# Minibinder mutations at the interface with a DUF861 protein

The target is a DUF861 domain-containing protein from Actinomycetes.

Target sequence: MIELSVATEDLSLPEDYPLENVLYGTPAAKVQWLRTSTQGEGQLYVGVFTCEPCGVEDELLGDESVYMLEGRMTVEVIGGESVSLGAGDMASFPKGTKTVVHVHEPIKKFFVISG

Starting binder sequence: NVEREFRRLKGRLRFYENFIFRPMRARIQALEAALASGDDDPETREELEERLARTKRNLERFEEKFREILPRFLRVRRRRRRERRRRRRRRRRQ

Predicted starting complex, target first:
Amino acid sequence: MIELSVATEDLSLPEDYPLENVLYGTPAAKVQWLRTSTQGEGQLYVGVFTCEPCGVEDELLGDESVYMLEGRMTVEVIGGESVSLGAGDMASFPKGTKTVVHVHEPIKKFFVISG
Amino acid sequence: NVEREFRRLKGRLRFYENFIFRPMRARIQALEAALASGDDDPETREELEERLARTKRNLERFEEKFREILPRFLRVRRRRRRERRRRRRRRRRQ
């Protein structure tokens, strides 16, 4: 049986999400979960993430794909190129990517983490 | 649907364990080991101490969130077990 998740029914209320490696700014991040289960192998997490302007180091513990709903950020990929994302942009980063994320304007992104 | 809620809450708890607690605890152990070796200049040592303190504080915040979610999971798990037991009894009677 295929499990469906739709935002009008299944999106959780916003929860504070403590950011671990903050470089600058006063981070205020929240997550809303749409789906946190999978019928396949591994793990699947789907939701909406918001964050106030800040700089954060992060290493991805799963493949992550994002669609930017609001705001602006630059993802500085260690050992690669930086990617600047505004509303309407999307990006996908493999598990293990080391980044510095620069949130320039309050962001809202839809994300999928798998792996 | 209690089965669906059970799976979603279980997944959230598993996210805390796999993506937050395990990596942060491992990092704390690594930072504590680095500080114990004593082979760092003062600037590097100060940076390691700041990272350790920050990681411990963030772990505590995630543990607080986990403690807020766990009672709901336990209630849903209990409801799920009761519903499964009732379905099994109804099937046996038919």

All structures and binding effects described here are computed rather than measured.

## Helix 1 and the target's strands

Per the model, binding after p.Arg8Glu moves upward relative to the starting design. The starting binder has no reliable placement on the target. In the mutant, Glu8 of binder helix 1 lies against target Arg35 and hydrogen-bonds to target Thr36 and Ser37. An acidic side chain probably suits these hydroxyl groups and the nearby positive charge better than arginine does. This mutant becomes the working design.

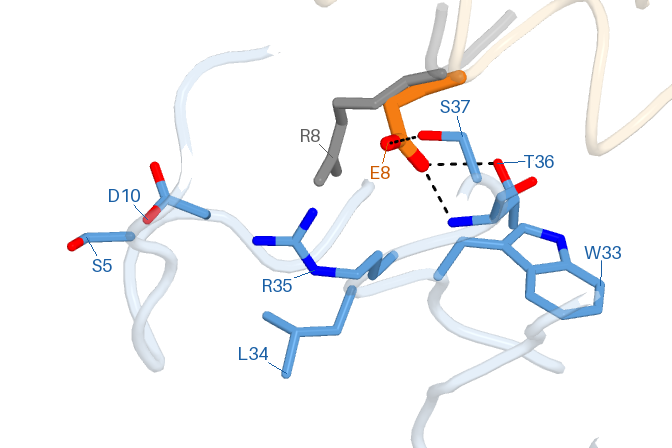
The p.Arg8Glu site, with the old side chain in gray, the new one in orange and target residues, including Arg35, Thr36 and Ser37, in blue. Here and below, any dashes link polar atoms that lie close in one sampled model; some don't hold up in repeat predictions, and the text doesn't count them.

The predicted consequence of p.Phe15Leu is weakened binding. Binder Phe15 rests against three aromatic target residues, Tyr17, Trp33 and Tyr45, whereas the leucine mutant cannot be placed with confidence. Leucine is also hydrophobic, so the size and flat face of the ring appear to matter. Phe15 stays.

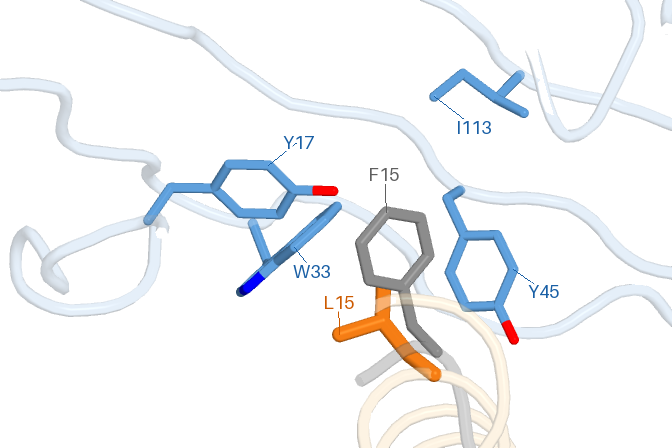
The p.Phe15Leu site with target Tyr17, Trp33, Tyr45 and Ile113.

The binder bearing p.Asn1Ser + p.Glu8Tyr + p.Phe62Tyr + p.Lys65Glu is predicted to stick to the target less well than the working design. Binder Asn1 has no stable contact to lose, but Glu8 supplies hydrogen bonds, Phe62 lies against target Pro18 and Glu20, and Lys65 forms a salt bridge with target Asp16. The mutant has no dependable binding mode. Loss of the Glu8 carboxylate and charge reversal beside Asp16 are both plausible causes, and the set is discarded.

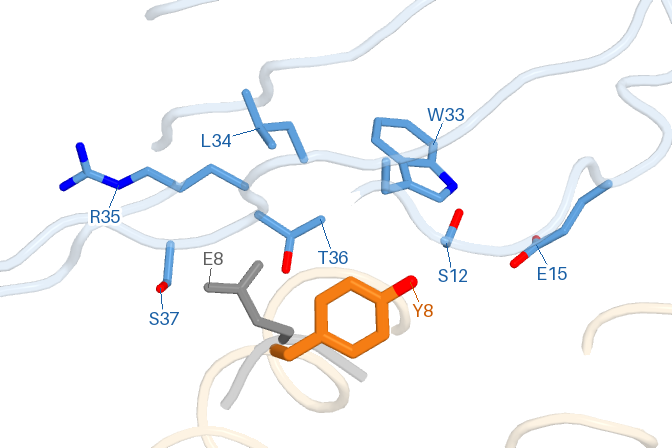
The p.Glu8Tyr site with target Trp33, Arg35, Thr36 and Ser37.

Introducing p.Glu8Trp + p.Arg12Asn is expected to lower affinity for the target. Besides replacing Glu8, this pair removes binder Arg12, which bridges to target Glu15 and leans on target Trp33. The model again finds no convincing placement. An indole is a poor substitute for a carboxylate, although the two effects cannot be separated here. Neither mutation is kept.

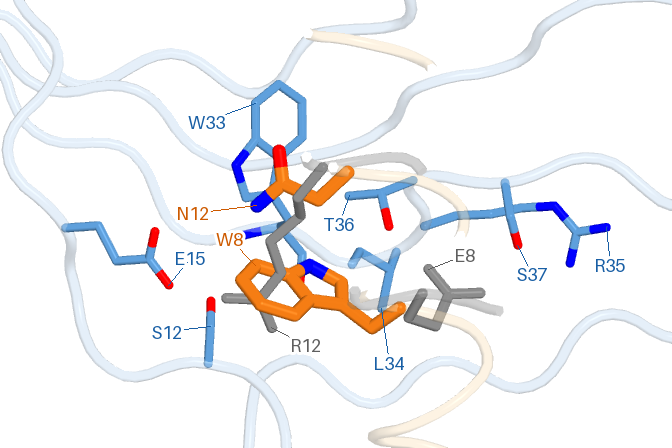
The p.Glu8Trp + p.Arg12Asn sites with target Glu15, Trp33, Arg35, Thr36 and Ser37.

Modelled binding after p.Phe19Tyr moves neither up nor down to any clear degree. Binder Phe19 sits against target Tyr45, Leu61 and Ile113. Tyrosine keeps the Leu61 contact and hydrogen-bonds to the target backbone at Leu61 and Gly62, apparently trading some nonpolar packing for polar bonds of similar worth. The working design retains phenylalanine.

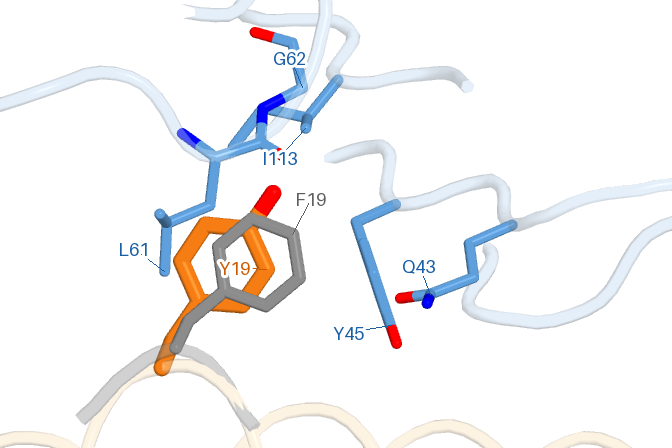
The p.Phe19Tyr site with target Tyr45, Leu61, Gly62 and Ile113.

## The target loop around Pro18 and Glu20

The computed consequence of p.Arg27Val + p.Asn58Gln is essentially preserved binding. Binder Arg27 gives up a salt bridge with target Glu20, and the valine only grazes target Asn21. On helix 2, Asn58 merely brushes Glu20, while the longer glutamine hydrogen-bonds to the backbone of target Leu19. Binder Phe15 also gains a backbone hydrogen bond to target Tyr45. Gains and losses may cancel, and the pair is not adopted.

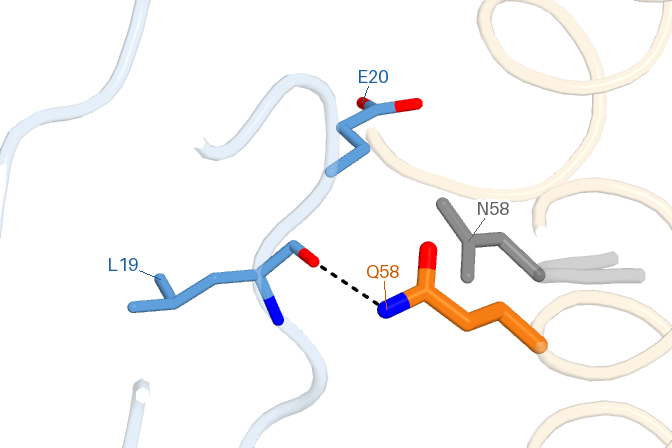
The p.Asn58Gln site with target Leu19 and Glu20.

The binder bearing p.Arg54Glu + p.Phe62Trp is predicted to stick far better than the working design. Binder Arg54 has no persistent partner, and Glu54 makes only slight contact with target Val22. At binder position 62, packing shifts from target Pro18 and Glu20 to Tyr17 and Pro18, with a new hydrogen bond to the Pro18 backbone. Tryptophan offers both a broad ring and a donor that phenylalanine lacks, which makes it the likelier contributor, though neither mutation is tested alone.

Elsewhere, binder Phe15 and Asn58 gain hydrogen bonds to target Tyr45 and Leu19, respectively, while binder Tyr16 and Ile20 lose contacts with target Glu15 and Pro18. Both mutations enter the working design.

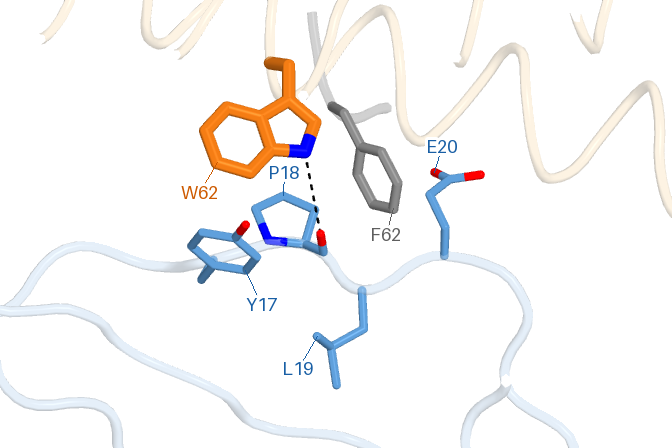
The p.Phe62Trp site with target Tyr17, Pro18, Leu19 and Glu20.

## Helix 1 from its amino terminus to position 19

The mutation p.Gly11Tyr is expected to lower affinity sharply. Binder Gly11 hydrogen-bonds through its backbone to target Tyr45, and with tyrosine in its place the binding mode becomes uncertain. The helix probably approaches the target too closely here to accommodate a bulky side chain. Glycine is retained.

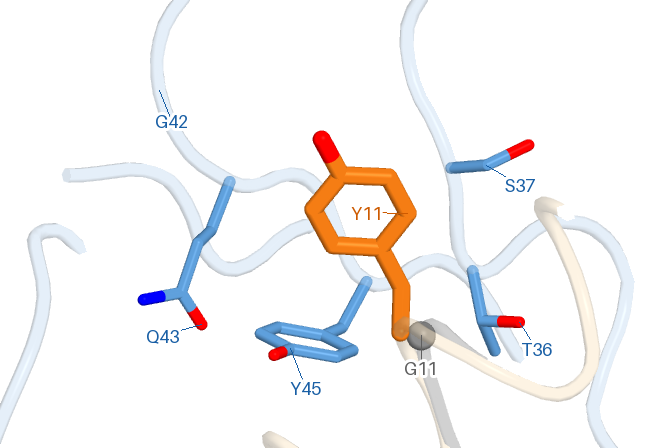
The p.Gly11Tyr site with target Thr36, Ser37, Gly42, Gln43 and Tyr45.

Per the model, binding after p.Gly11Leu + p.Glu54Val moves steeply downward. No reliable complex is predicted. Binder Glu54 has only its marginal contact with target Val22 at stake, whereas Gly11 makes the backbone bond to target Tyr45. Crowding at position 11 would agree with the tyrosine result, but Val54 may also contribute. Both mutations are dropped.

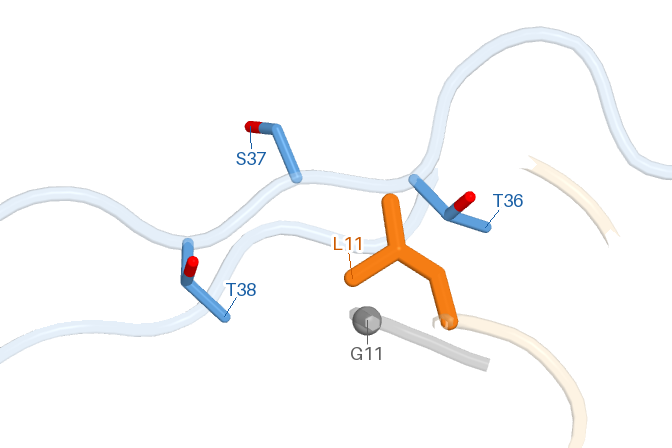
The p.Gly11Leu site with target Thr36, Ser37 and Thr38.

The predicted consequence of p.Arg4Glu + p.Met24Gly is largely preserved binding. Binder Arg4 lies against target Glu3 and hydrogen-bonds to target Leu4 and Ser5, while Glu4 just reaches target Ile2. Binder Met24 rests on target Glu20, and glycine has no lasting contact there. These lost contacts seem to contribute little, and the working design is unchanged.

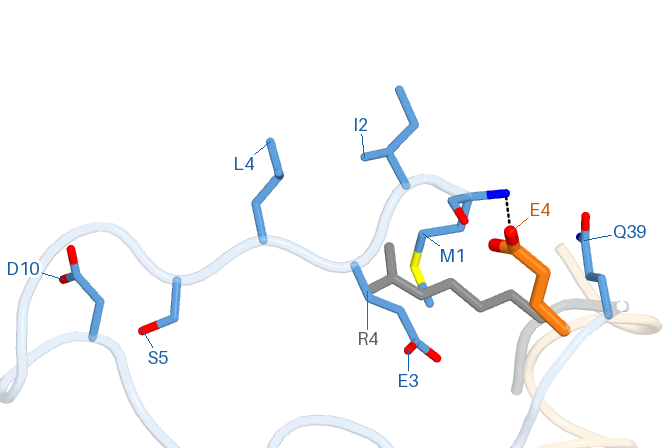
The p.Arg4Glu site with target Ile2, Glu3, Leu4 and Ser5.

The binder bearing p.Glu8Leu is predicted to stick far worse than the working design. Leucine still lies against target Arg35 and Thr36, adds target Trp33, and keeps its backbone hydrogen bond to Thr36. It cannot, however, reproduce the side-chain hydrogen bonds of Glu8 to Thr36 and Ser37. New contacts elsewhere, including binder Pro23 on target Leu61, do not compensate. This single mutation suggests that position 8 depends on polar bonding more than on packing, and Glu8 stays.

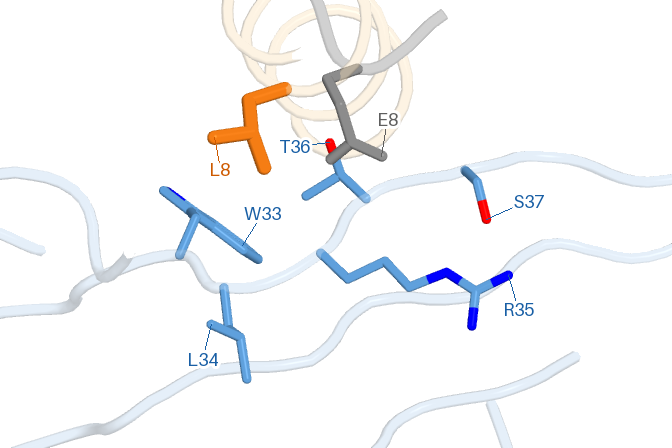
The p.Glu8Leu site with target Trp33, Arg35, Thr36 and Ser37.

Introducing p.Arg12Leu is expected to raise affinity. The binder loses a salt bridge with target Glu15, but leucine keeps the packing against target Trp33 and Thr36, and binder Lys65 gains contact with target Pro18. A compact nonpolar side chain may cover the tryptophan at less cost than a flexible, charged one. Leu12 joins the working design.

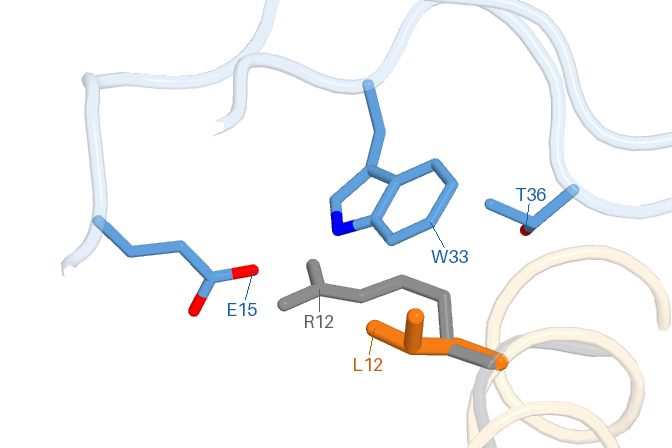
The p.Arg12Leu site with target Glu15, Trp33 and Thr36.

Modelled binding after p.Phe19Asn moves strongly downward. Binder Phe19 now contacts target Gln43, Tyr45, Leu61 and Ile113, of which asparagine retains only Leu61. Binder Lys65 also loses its contact with target Pro18. Since tyrosine is tolerated, this mostly hydrophobic patch appears to need a large ring, even one with a polar tip. The mutation is rejected.

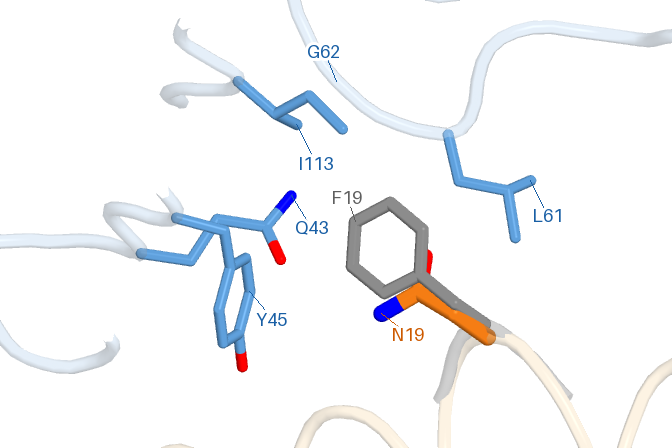
The p.Phe19Asn site with target Gln43, Tyr45, Leu61 and Ile113.

## Contacts along both helices

The computed consequence of p.Asn1Ser + p.Asn18Asp + p.Met24Lys + p.Asn58Val is strengthened binding. Binder position 1 goes from faint contact to none that persists. Binder Asp18 hydrogen-bonds to target Gln43, where asparagine only skims target Leu61. Binder Lys24 keeps methionine's packing on target Glu20 and adds a salt bridge. Binder Val58 trades a hydrogen bond to Glu20 for wider packing across target Pro18, Leu19 and Glu20.

Nearby, binder Arg14, Phe19 and Pro23 pick up target Gln43, Gly62 and Leu61, respectively, while a few other contacts lapse. Better charge pairing and nonpolar coverage could both help, but no single mutation can be credited. All four are carried forward.

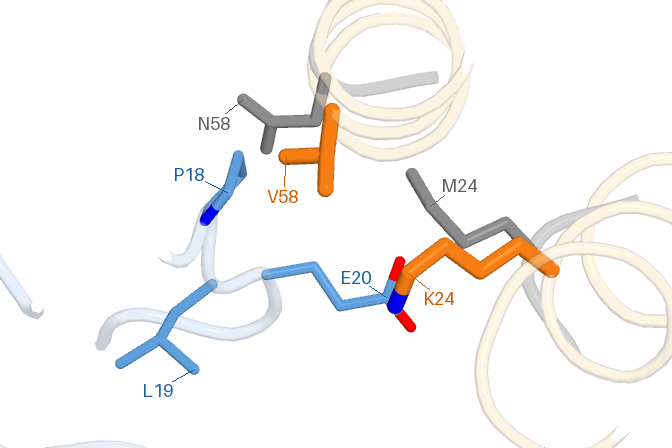
The p.Met24Lys and p.Asn58Val sites with target Pro18, Leu19 and Glu20.

The binder bearing p.Arg61Gln is predicted to stick about as well as the working design. Glutamine keeps the packing of binder Arg61 on target Pro18 but loses its salt bridge with target Asp16. That charge pair therefore seems dispensable. With no clear gain, arginine remains.

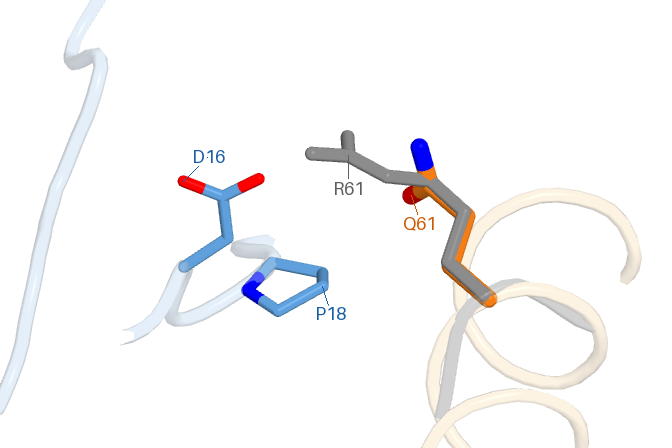
The p.Arg61Gln site with target Asp16 and Pro18.

The mutation p.Arg4Thr is expected to leave affinity essentially intact. Binder Arg4 now makes only glancing contacts with target Glu3, Val6 and Leu34. Threonine settles against Glu3, and binder Glu8 regains a hydrogen bond to the backbone of target Ser37. As with the earlier glutamate, position 4 appears permissive, and the mutation is not adopted.

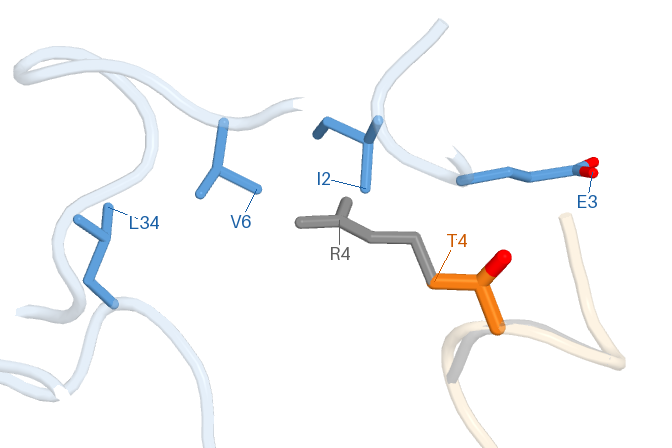
The p.Arg4Thr site with target Glu3, Val6 and Leu34.

Per the model, binding after p.Glu8Arg + p.Leu12Tyr + p.Tyr16Asp + p.Arg61Ala moves far downward. Binder Arg8 reaches the backbone of target Asp10 and, of the Glu8 bonds to target Thr36 and Ser37, keeps only the backbone bond to Thr36. Binder Tyr12 holds target Trp33 but not Thr36. Binder position 16 loses a faint contact with target Glu15, and Ala61 keeps target Pro18 without the bridge to Asp16. The bond between binder Gly11 and target Tyr45 also disappears. Earlier mutants point to position 8, though all four mutations may contribute, and none is kept.

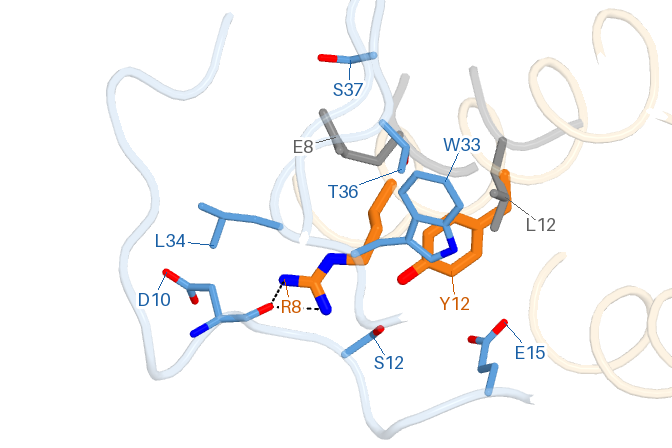
The p.Glu8Arg and p.Leu12Tyr sites with target Asp10, Trp33, Thr36 and Ser37.

## The interface as a whole

The best design carries p.Asn1Ser + p.Arg8Glu + p.Arg12Leu + p.Asn18Asp + p.Met24Lys + p.Arg54Glu + p.Asn58Val + p.Phe62Trp. It is predicted to bind far better than the starting design, with a confidently modelled interface.

Final binder sequence: SVEREFRELKGLLRFYEDFIFRPKRARIQALEAALASGDDDPETREELEERLAETKRVLERWEEKFREILPRFLRVRRRRRRERRRRRRRRRRQ

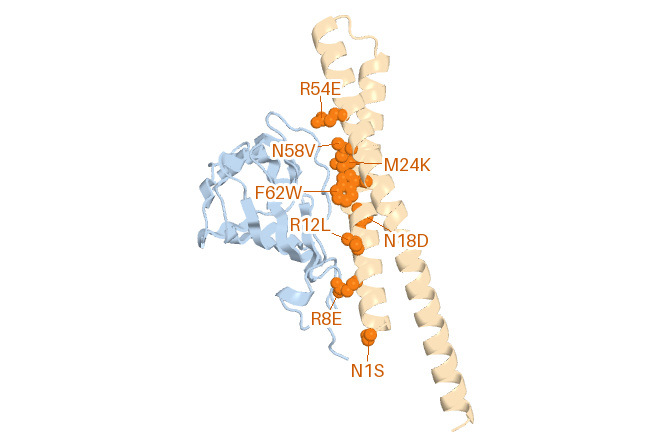
The final complex, with the target in pale blue, the binder in pale orange and side chains that differ from the start as orange spheres.

On binder helix 1, the predictions favor glutamate at position 8 to bond with target Thr36 and Ser37, glycine at 11 beside target Tyr45, and leucine at 12 against target Trp33. They favor aromatic rings at 15, facing target Tyr17, Trp33 and Tyr45, and at 19, facing target Leu61 and Ile113.

Along the target loop, they favor binder Trp62 and Val58 around Pro18, with Lys24 paired to Glu20 and Glu54 bonded to the backbone of Asn21 and Val22. These residues, like binder Asp18 beside target Gln43, have support only in combination. Binder position 4 and the charge at 61 appear to matter little.

The predictions argue against replacing the carboxylate at binder position 8 with a nonpolar or basic group, adding bulk at 11, or exchanging the rings at 15 and 19 for smaller side chains.